Client: The target is YoeB, a putative mRNA interferase from Alphaproteobacteria. The site is mostly loops, with parts of a helix and a strand, and the design is a 90-residue minibinder.

Target sequence: MKLVFSDHAWEDYLWWQQPGREKGLERVNSLIKEARRQPFGGIGKPEPLKGDLTGWWSRRIADDHRFVYRVSGKAGAQSLEIAQLRYHY

Starting design: MKIISDSDDEVILERDENVFVFRRTKNGVSYESYEKDFPDEKTKFDSVSVKKDEDGNKLLALKRKGHEEQGWDANEFDLDFVEKLLKKLQ

The predicted pose of the binder on its target:
């Protein structure tokens, strides 16, 4: 599954790479890896979102941070689209 | 992929740290998954099926009440095997 970052998600990902956030970055990387392999289950308590975010999913990074993503594309050519990696939605 | 349980109304599969439960219901077959170390943090779907897209490729179709159906390549499953499993449970 291809990995696609929004501009916002890319800035969030760079934020995790700053000094003092090494454990958070490890968690983020583990969540992305799991969602790429299994988008609808696994670590971080994945849950489908509602309302304006229908079709999107959330996994818990930390108490105050969420990983928001969706699956798009045809079978055999799907992508994992990442919308954000910081704060709540 | 390891078969943990295979009964008339339920099949449980395991891969690495993940458990997958397929269970017959009144409305078809339900699906749930969880990590072994976090059995209380389950992801559940009311129905699961194997569907083909326009190009004939198979995907796992997952539906939860109040949400749109999700389609997933599910490369970690053998979808031909899962399709047979679902037919048995229906």

Consultant: Bear in mind that all the structures and binding effects here are computed, not measured.

Client: Take the binder substitution Glu76→Thr, in the helix. The starting design has no reliable placement on the target, so the glutamate's contacts are unknown.

Consultant: This mutant underperforms the start in silico. It cannot be placed reliably either, so contacts offer no explanation. The start remains the working design, the one each mutant is compared with.

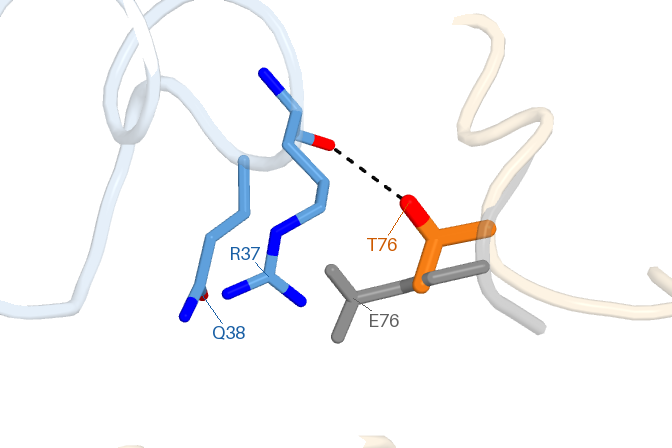
Binder Glu76→Thr near target Arg37 and Gln38, with the old side chain gray, the new one orange and target residues blue. Here and below, any dashes link polar atoms that lie close in one sampled model; a bond that most other predictions lack is treated as absent in the text.

Client: What about Asp73→Asn, in a binder loop, again with no known contacts?

Consultant: It comes out level in silico, so Asp73 stays. The asparagine rests on target Ala75 and hydrogen-bonds to its backbone, while its own backbone bonds to target Gln78, but this brings no predicted advantage.

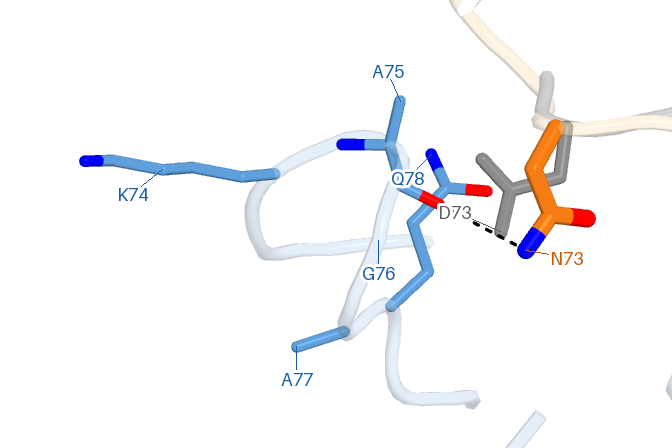
Binder Asp73→Asn beside the target loop from Lys74 to Gln78.

Client: And Arg64→Met, in another loop, where the arginine's partners are equally uncertain?

Consultant: That outperforms the start in silico and becomes the working design. Met64 lies against target Pro48. A flexible nonpolar side chain probably suits the proline ring better than a charged one, which is costly to shield from water.

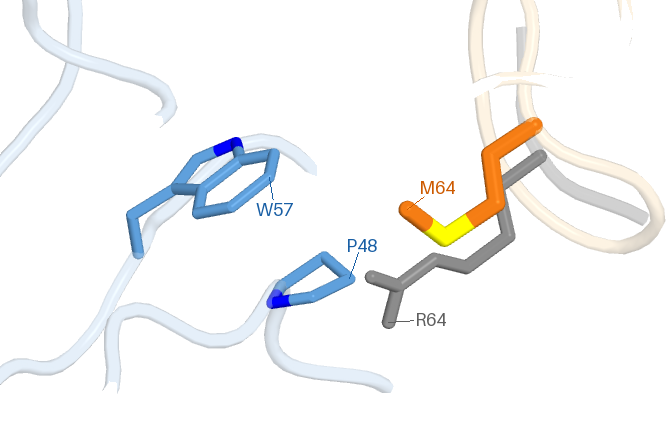
Binder Arg64→Met with target Pro48 and Trp57.

Client: In strand 3, binder Asn18 hydrogen-bonds to target Gln38. How does Asn18→Ala fare?

Consultant: It outperforms the working design by a wide margin in silico and is carried forward. Ala18 only grazes target Glu34, Gly42 and Ile43. However, binder Tyr31 now bonds to target Gln38, binder Phe20 meets target Gly42, and binder Asp16 forms a salt bridge with target Arg37, while packing on target Lys50 and Gln78 is lost. The smaller residue may let the surrounding sheet settle closer.

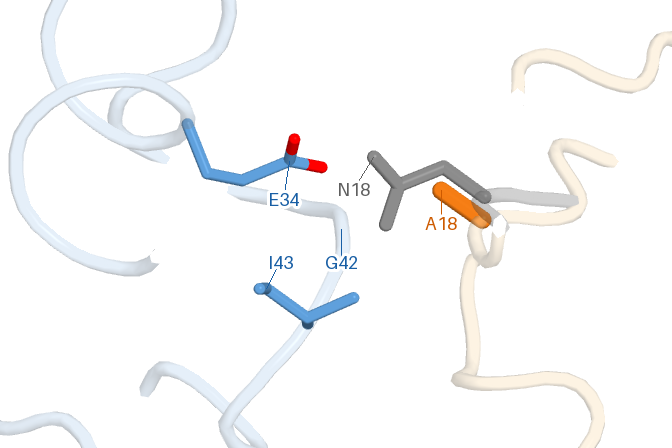
Binder Asn18→Ala near target Glu34, Gly42 and Ile43, with the old binder overlaid on the new pose.

Client: Binder Glu35, in strand 4, forms a salt bridge with target Arg27, touches target Ile43 and hydrogen-bonds to the backbone of target Gly44. What does Glu35→Tyr do?

Consultant: It underperforms in silico. The tyrosine instead hydrogen-bonds to target Glu34 and lies against it and target Gly42. Binder Phe20 and Tyr31 lose their recent contacts, though others form elsewhere. A neutral ring apparently cannot replace the carboxylate's charge pairing and backbone bond.

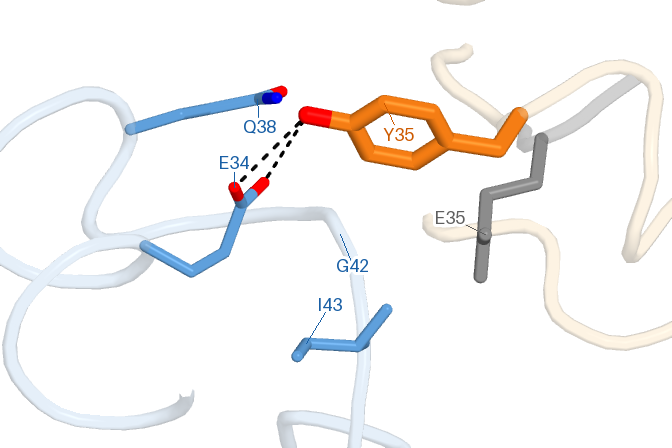
Binder Glu35→Tyr near target Glu34, Gln38, Gly42 and Ile43, with the old binder overlaid on the new pose.

Client: Binder Gly71, in strand 7, hydrogen-bonds through its backbone to target Gln78. What of Gly71→Ala?

Consultant: The mutant outperforms in silico, so Ala71 joins Met64 and Ala18 in the working design. The backbone bond persists, and binder Ala18 now sits against target Gly42. Alanine is less flexible than glycine, so it may steady the strand.

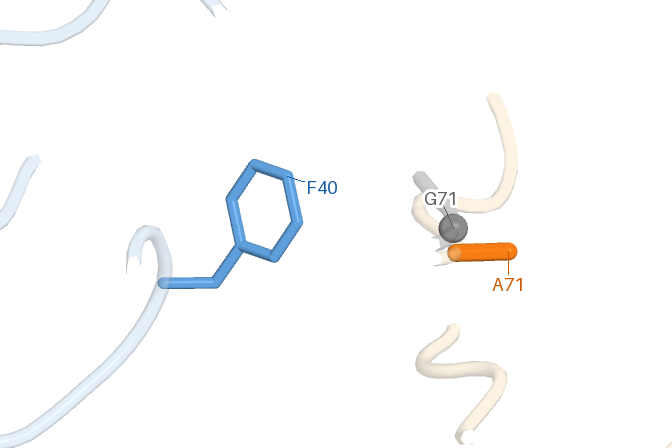
Binder Gly71→Ala beside target Phe40.

Client: Next door, binder Gln70 lies against target Phe40 and Trp57. How about Gln70→Leu?

Consultant: It is essentially a tie in silico, and Gln70 stays. Leucine touches the same rings, while binder Trp72 loses contact with target Met1. Extra hydrophobicity here seems to add little.

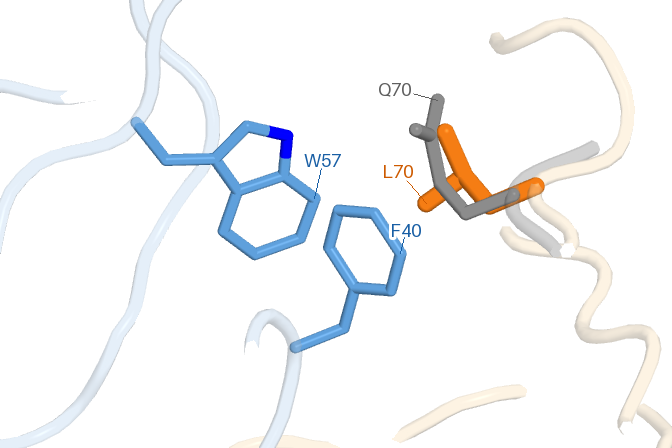
Binder Gln70→Leu with target Phe40 and Trp57.

Client: Binder Leu62, in strand 6, also touches target Phe40. What happens with Leu62→Tyr?

Consultant: In silico, it underperforms. Tyrosine still reaches Phe40, but the hydrogen bonds from binder Ala71 to target Gln78 and from binder Trp72 to the backbone of target Arg37 disappear. The larger ring may nudge the neighbouring strand out of position.

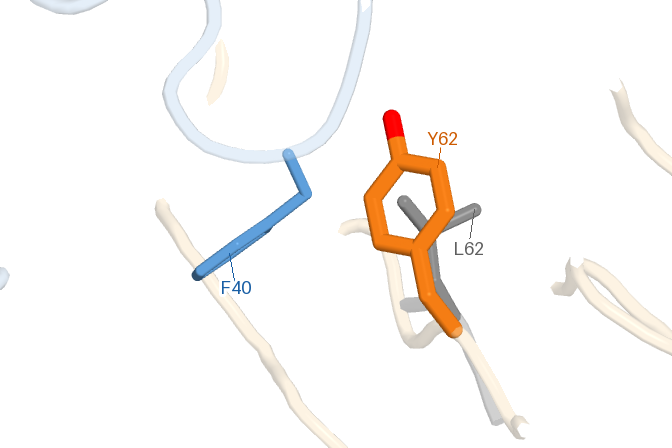
Binder Leu62→Tyr with target Phe40.

Client: In strand 5, binder Thr43 rests on target Pro46 and hydrogen-bonds to its backbone. And Thr43→Trp?

Consultant: That underperforms the working design in silico. Tryptophan reaches target Glu47, Pro48 and Trp57, but the bond to Pro46 is gone and the binder shifts, bringing its Glu35 near the like charge of target Glu34. This spot probably needs a small hydrogen-bonding side chain.

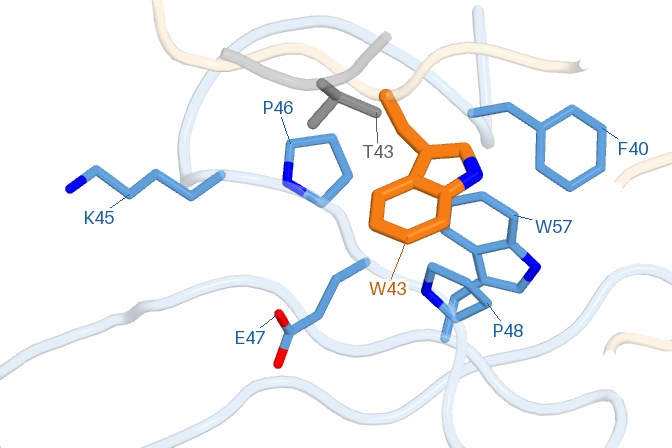
Binder Thr43→Trp among target Phe40, Lys45 to Pro48, and Trp57.

Client: Back at binder Glu35, with its target partners Arg27, Ile43 and Gly44, what does Glu35→Thr give?

Consultant: A mutant that underperforms badly in silico. Threonine keeps only the Ile43 contact. Since tyrosine also loses the salt bridge and backbone bond, glutamate's combination of reach and charge is the likely requirement.

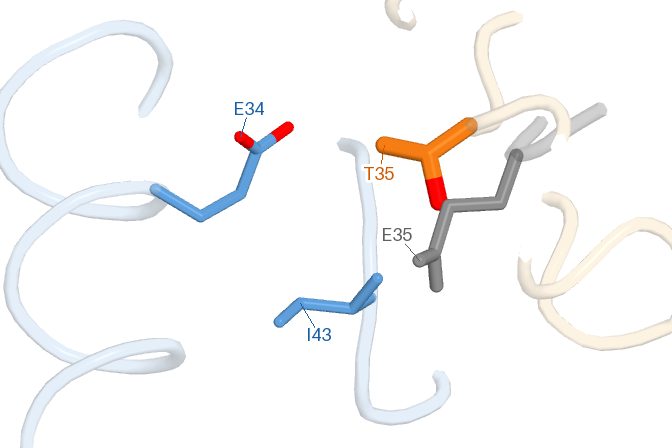
Binder Glu35→Thr near target Glu34 and Ile43, with the old binder overlaid on the new pose.

Client: And Gln70→Trp, where the binder's glutamine touches target Phe40 and Trp57?

Consultant: It performs about equally in silico and is not kept. Tryptophan retains both contacts and extends to target Pro48, while binder Ala18 comes off target Gly42. The gain and loss may cancel.

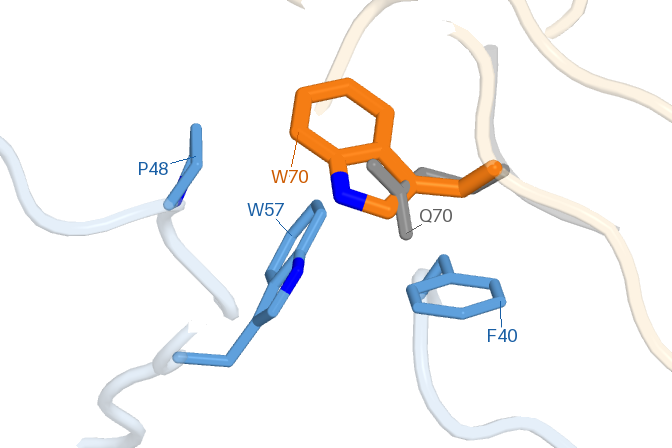
Binder Gln70→Trp with target Phe40, Pro48 and Trp57.

Client: Binder Arg15, in strand 2, forms a salt bridge with target Glu34 and lies against the similarly charged target Arg37. How does Arg15→Glu compare?

Consultant: It outperforms in silico and enters the working design. Glu15 pairs with target Arg37, as does binder Asp78, while binder Asp16 and Glu76 let go of it. Turning repulsion into attraction at Arg37 plausibly outweighs losing the bridge to Glu34.

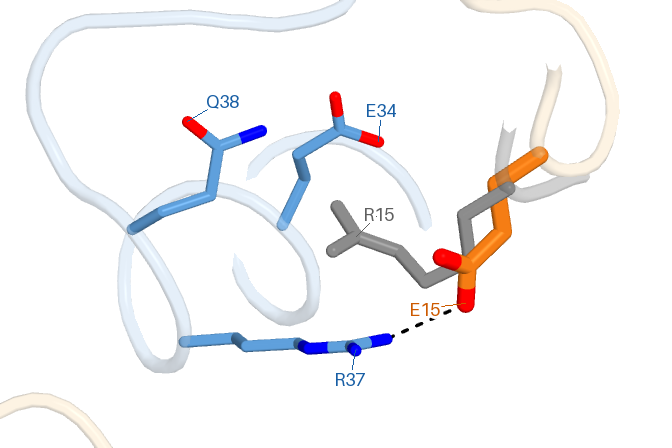
Binder Arg15→Glu with target Glu34, Arg37 and Gln38.

Client: Binder Asn75, in the loop before the helix, just brushes target Arg37. What about Asn75→Glu?

Consultant: It underperforms heavily in silico. The glutamate merely skims target Gly76. The salt bridge from binder Asp78 to target Arg37 is lost, as is packing by binder Asp53 and Asp73 on target Ala75 and Gln78. Another charge in this acidic stretch may disturb the loop.

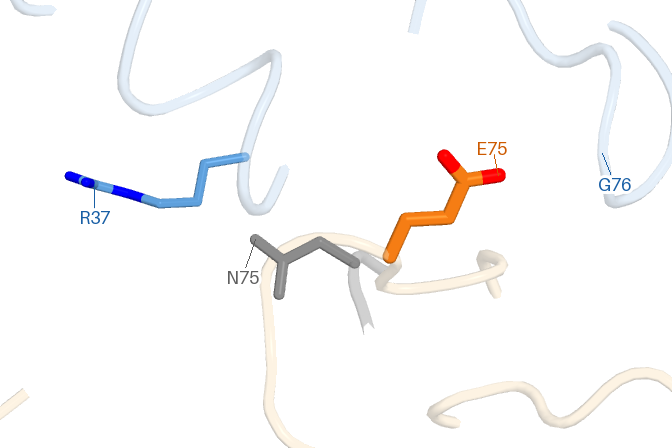
Binder Asn75→Glu with target Arg37 and Gly76.

Client: In the helix, binder Phe77 also makes only glancing contact with target Arg37. And Phe77→Asp?

Consultant: There is no real change in silico, so Phe77 remains. Aspartate makes no lasting contact with the target, suggesting that this position contributes little to the interface.

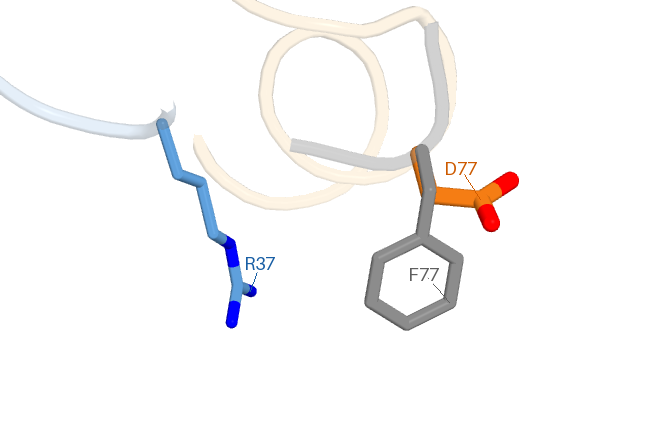
Binder Phe77→Asp near target Arg37.

Client: Binder Asp53, in strand 5, sits against target Ala75. How does Asp53→Val do?

Consultant: It roughly matches the working design in silico and is not adopted. Valine keeps that contact, and binder Asp73 gains contacts along target Gly76 to Gln78, without predicted benefit. Either side chain seems adequate.

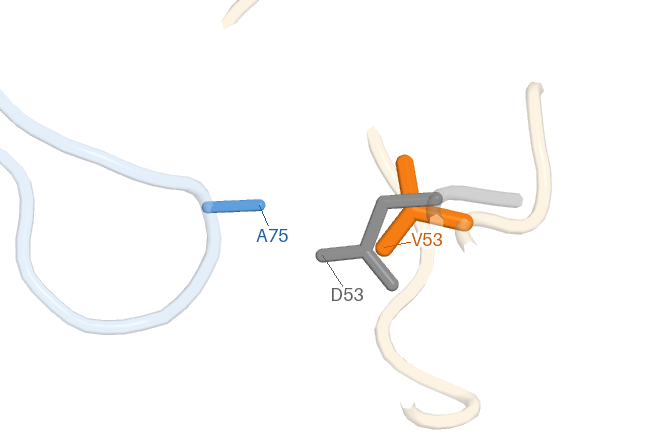
Binder Asp53→Val with target Ala75.

Client: What of Asn75→Trp, given the binder asparagine's light touch on target Arg37?

Consultant: In silico it underperforms by a large margin. Tryptophan does lie against Arg37, but binder Asp78 again loses its salt bridge, and binder Asp53 leaves target Ala75. With such different replacements causing similar losses, charge alone is an unlikely explanation. Asparagine probably helps shape the loop.

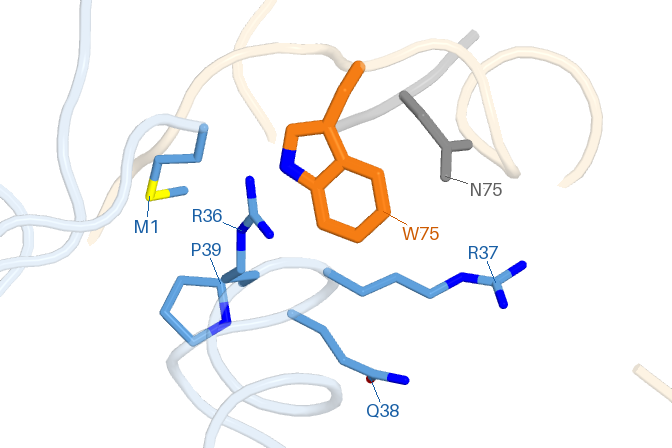
Binder Asn75→Trp with target Met1 and Arg36 to Pro39.

Client: And Gln70→Glu, at the binder position touching target Phe40 and Trp57?

Consultant: This one underperforms in silico, although the contacts are unchanged. Glutamine, leucine and tryptophan are all tolerated, so the likely cost is holding a negative charge against aromatic rings, partly away from water.

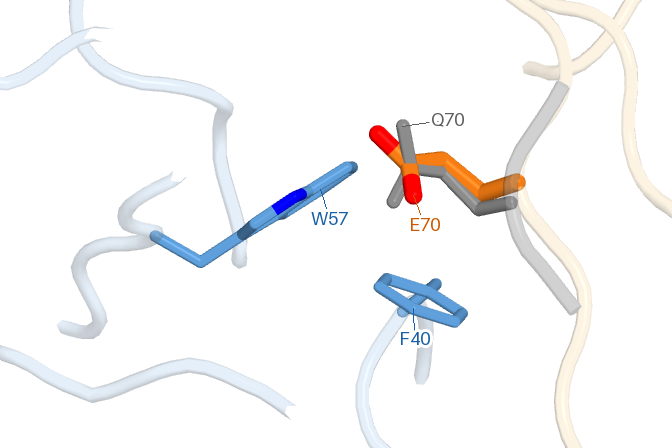
Binder Gln70→Glu with target Phe40 and Trp57.

Client: Binder Leu89, near the end of the helix, has no persistent target contact. What does Leu89→Lys do?

Consultant: It underperforms severely in silico. Lysine makes no stable target contact either. Binder Glu41 leaves target Lys45 and a little packing appears elsewhere, which hardly explains the drop. The leucine might help secure the helix within the binder's own fold.

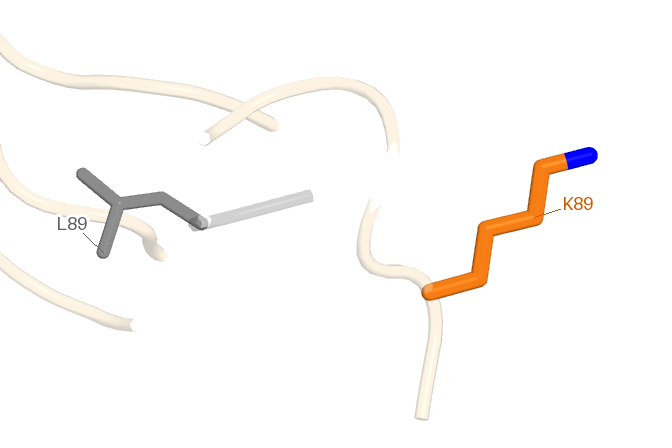
Binder Leu89→Lys, with the old binder overlaid on the new pose and no target residue close enough to draw.

Client: Which design ranks highest overall?

Consultant: The one combining Arg15→Glu, Asn18→Ala, Arg64→Met and Gly71→Ala. It far outperforms the start in silico, and its interface is predicted with confidence.

Its sequence: MKIISDSDDEVILEEDEAVFVFRRTKNGVSYESYEKDFPDEKTKFDSVSVKKDEDGNKLLALKMKGHEEQAWDANEFDLDFVEKLLKKLQ

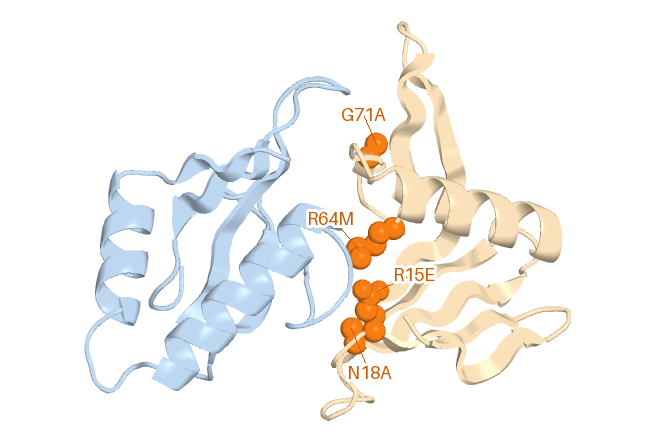
The whole final complex, with the target pale blue, the binder pale orange and side chains that differ from the start as orange spheres.

Client: So what does this target want from a binder?

Consultant: The predictions favor uncharged cover for the target's nonpolar patch. Binder Phe45, Leu62, Gln70 and Trp72 surround target Phe40, with Phe45 and Gln70 also on target Trp57, while binder Met64 and His67 cover target Pro48. They also favor acids facing the target's arginines: binder Glu35 for Arg27, and binder Glu15 and Asp78 for Arg37.

Elsewhere on the binder, they favor a small Ala18 against target Gly42, with Phe20 and Tyr31 engaging target Gln38, and Thr43 bonding to the backbone of target Pro46. Alanine is preferred to glycine at binder position 71, whose backbone bonds to target Gln78.

They disfavor large aromatics at binder positions 43 and 62, a negative charge at 70, and the replacements tried for Glu35. Binder Asn75 and Leu89 are also best kept, since a residue with little or no target contact can still matter greatly to predicted binding.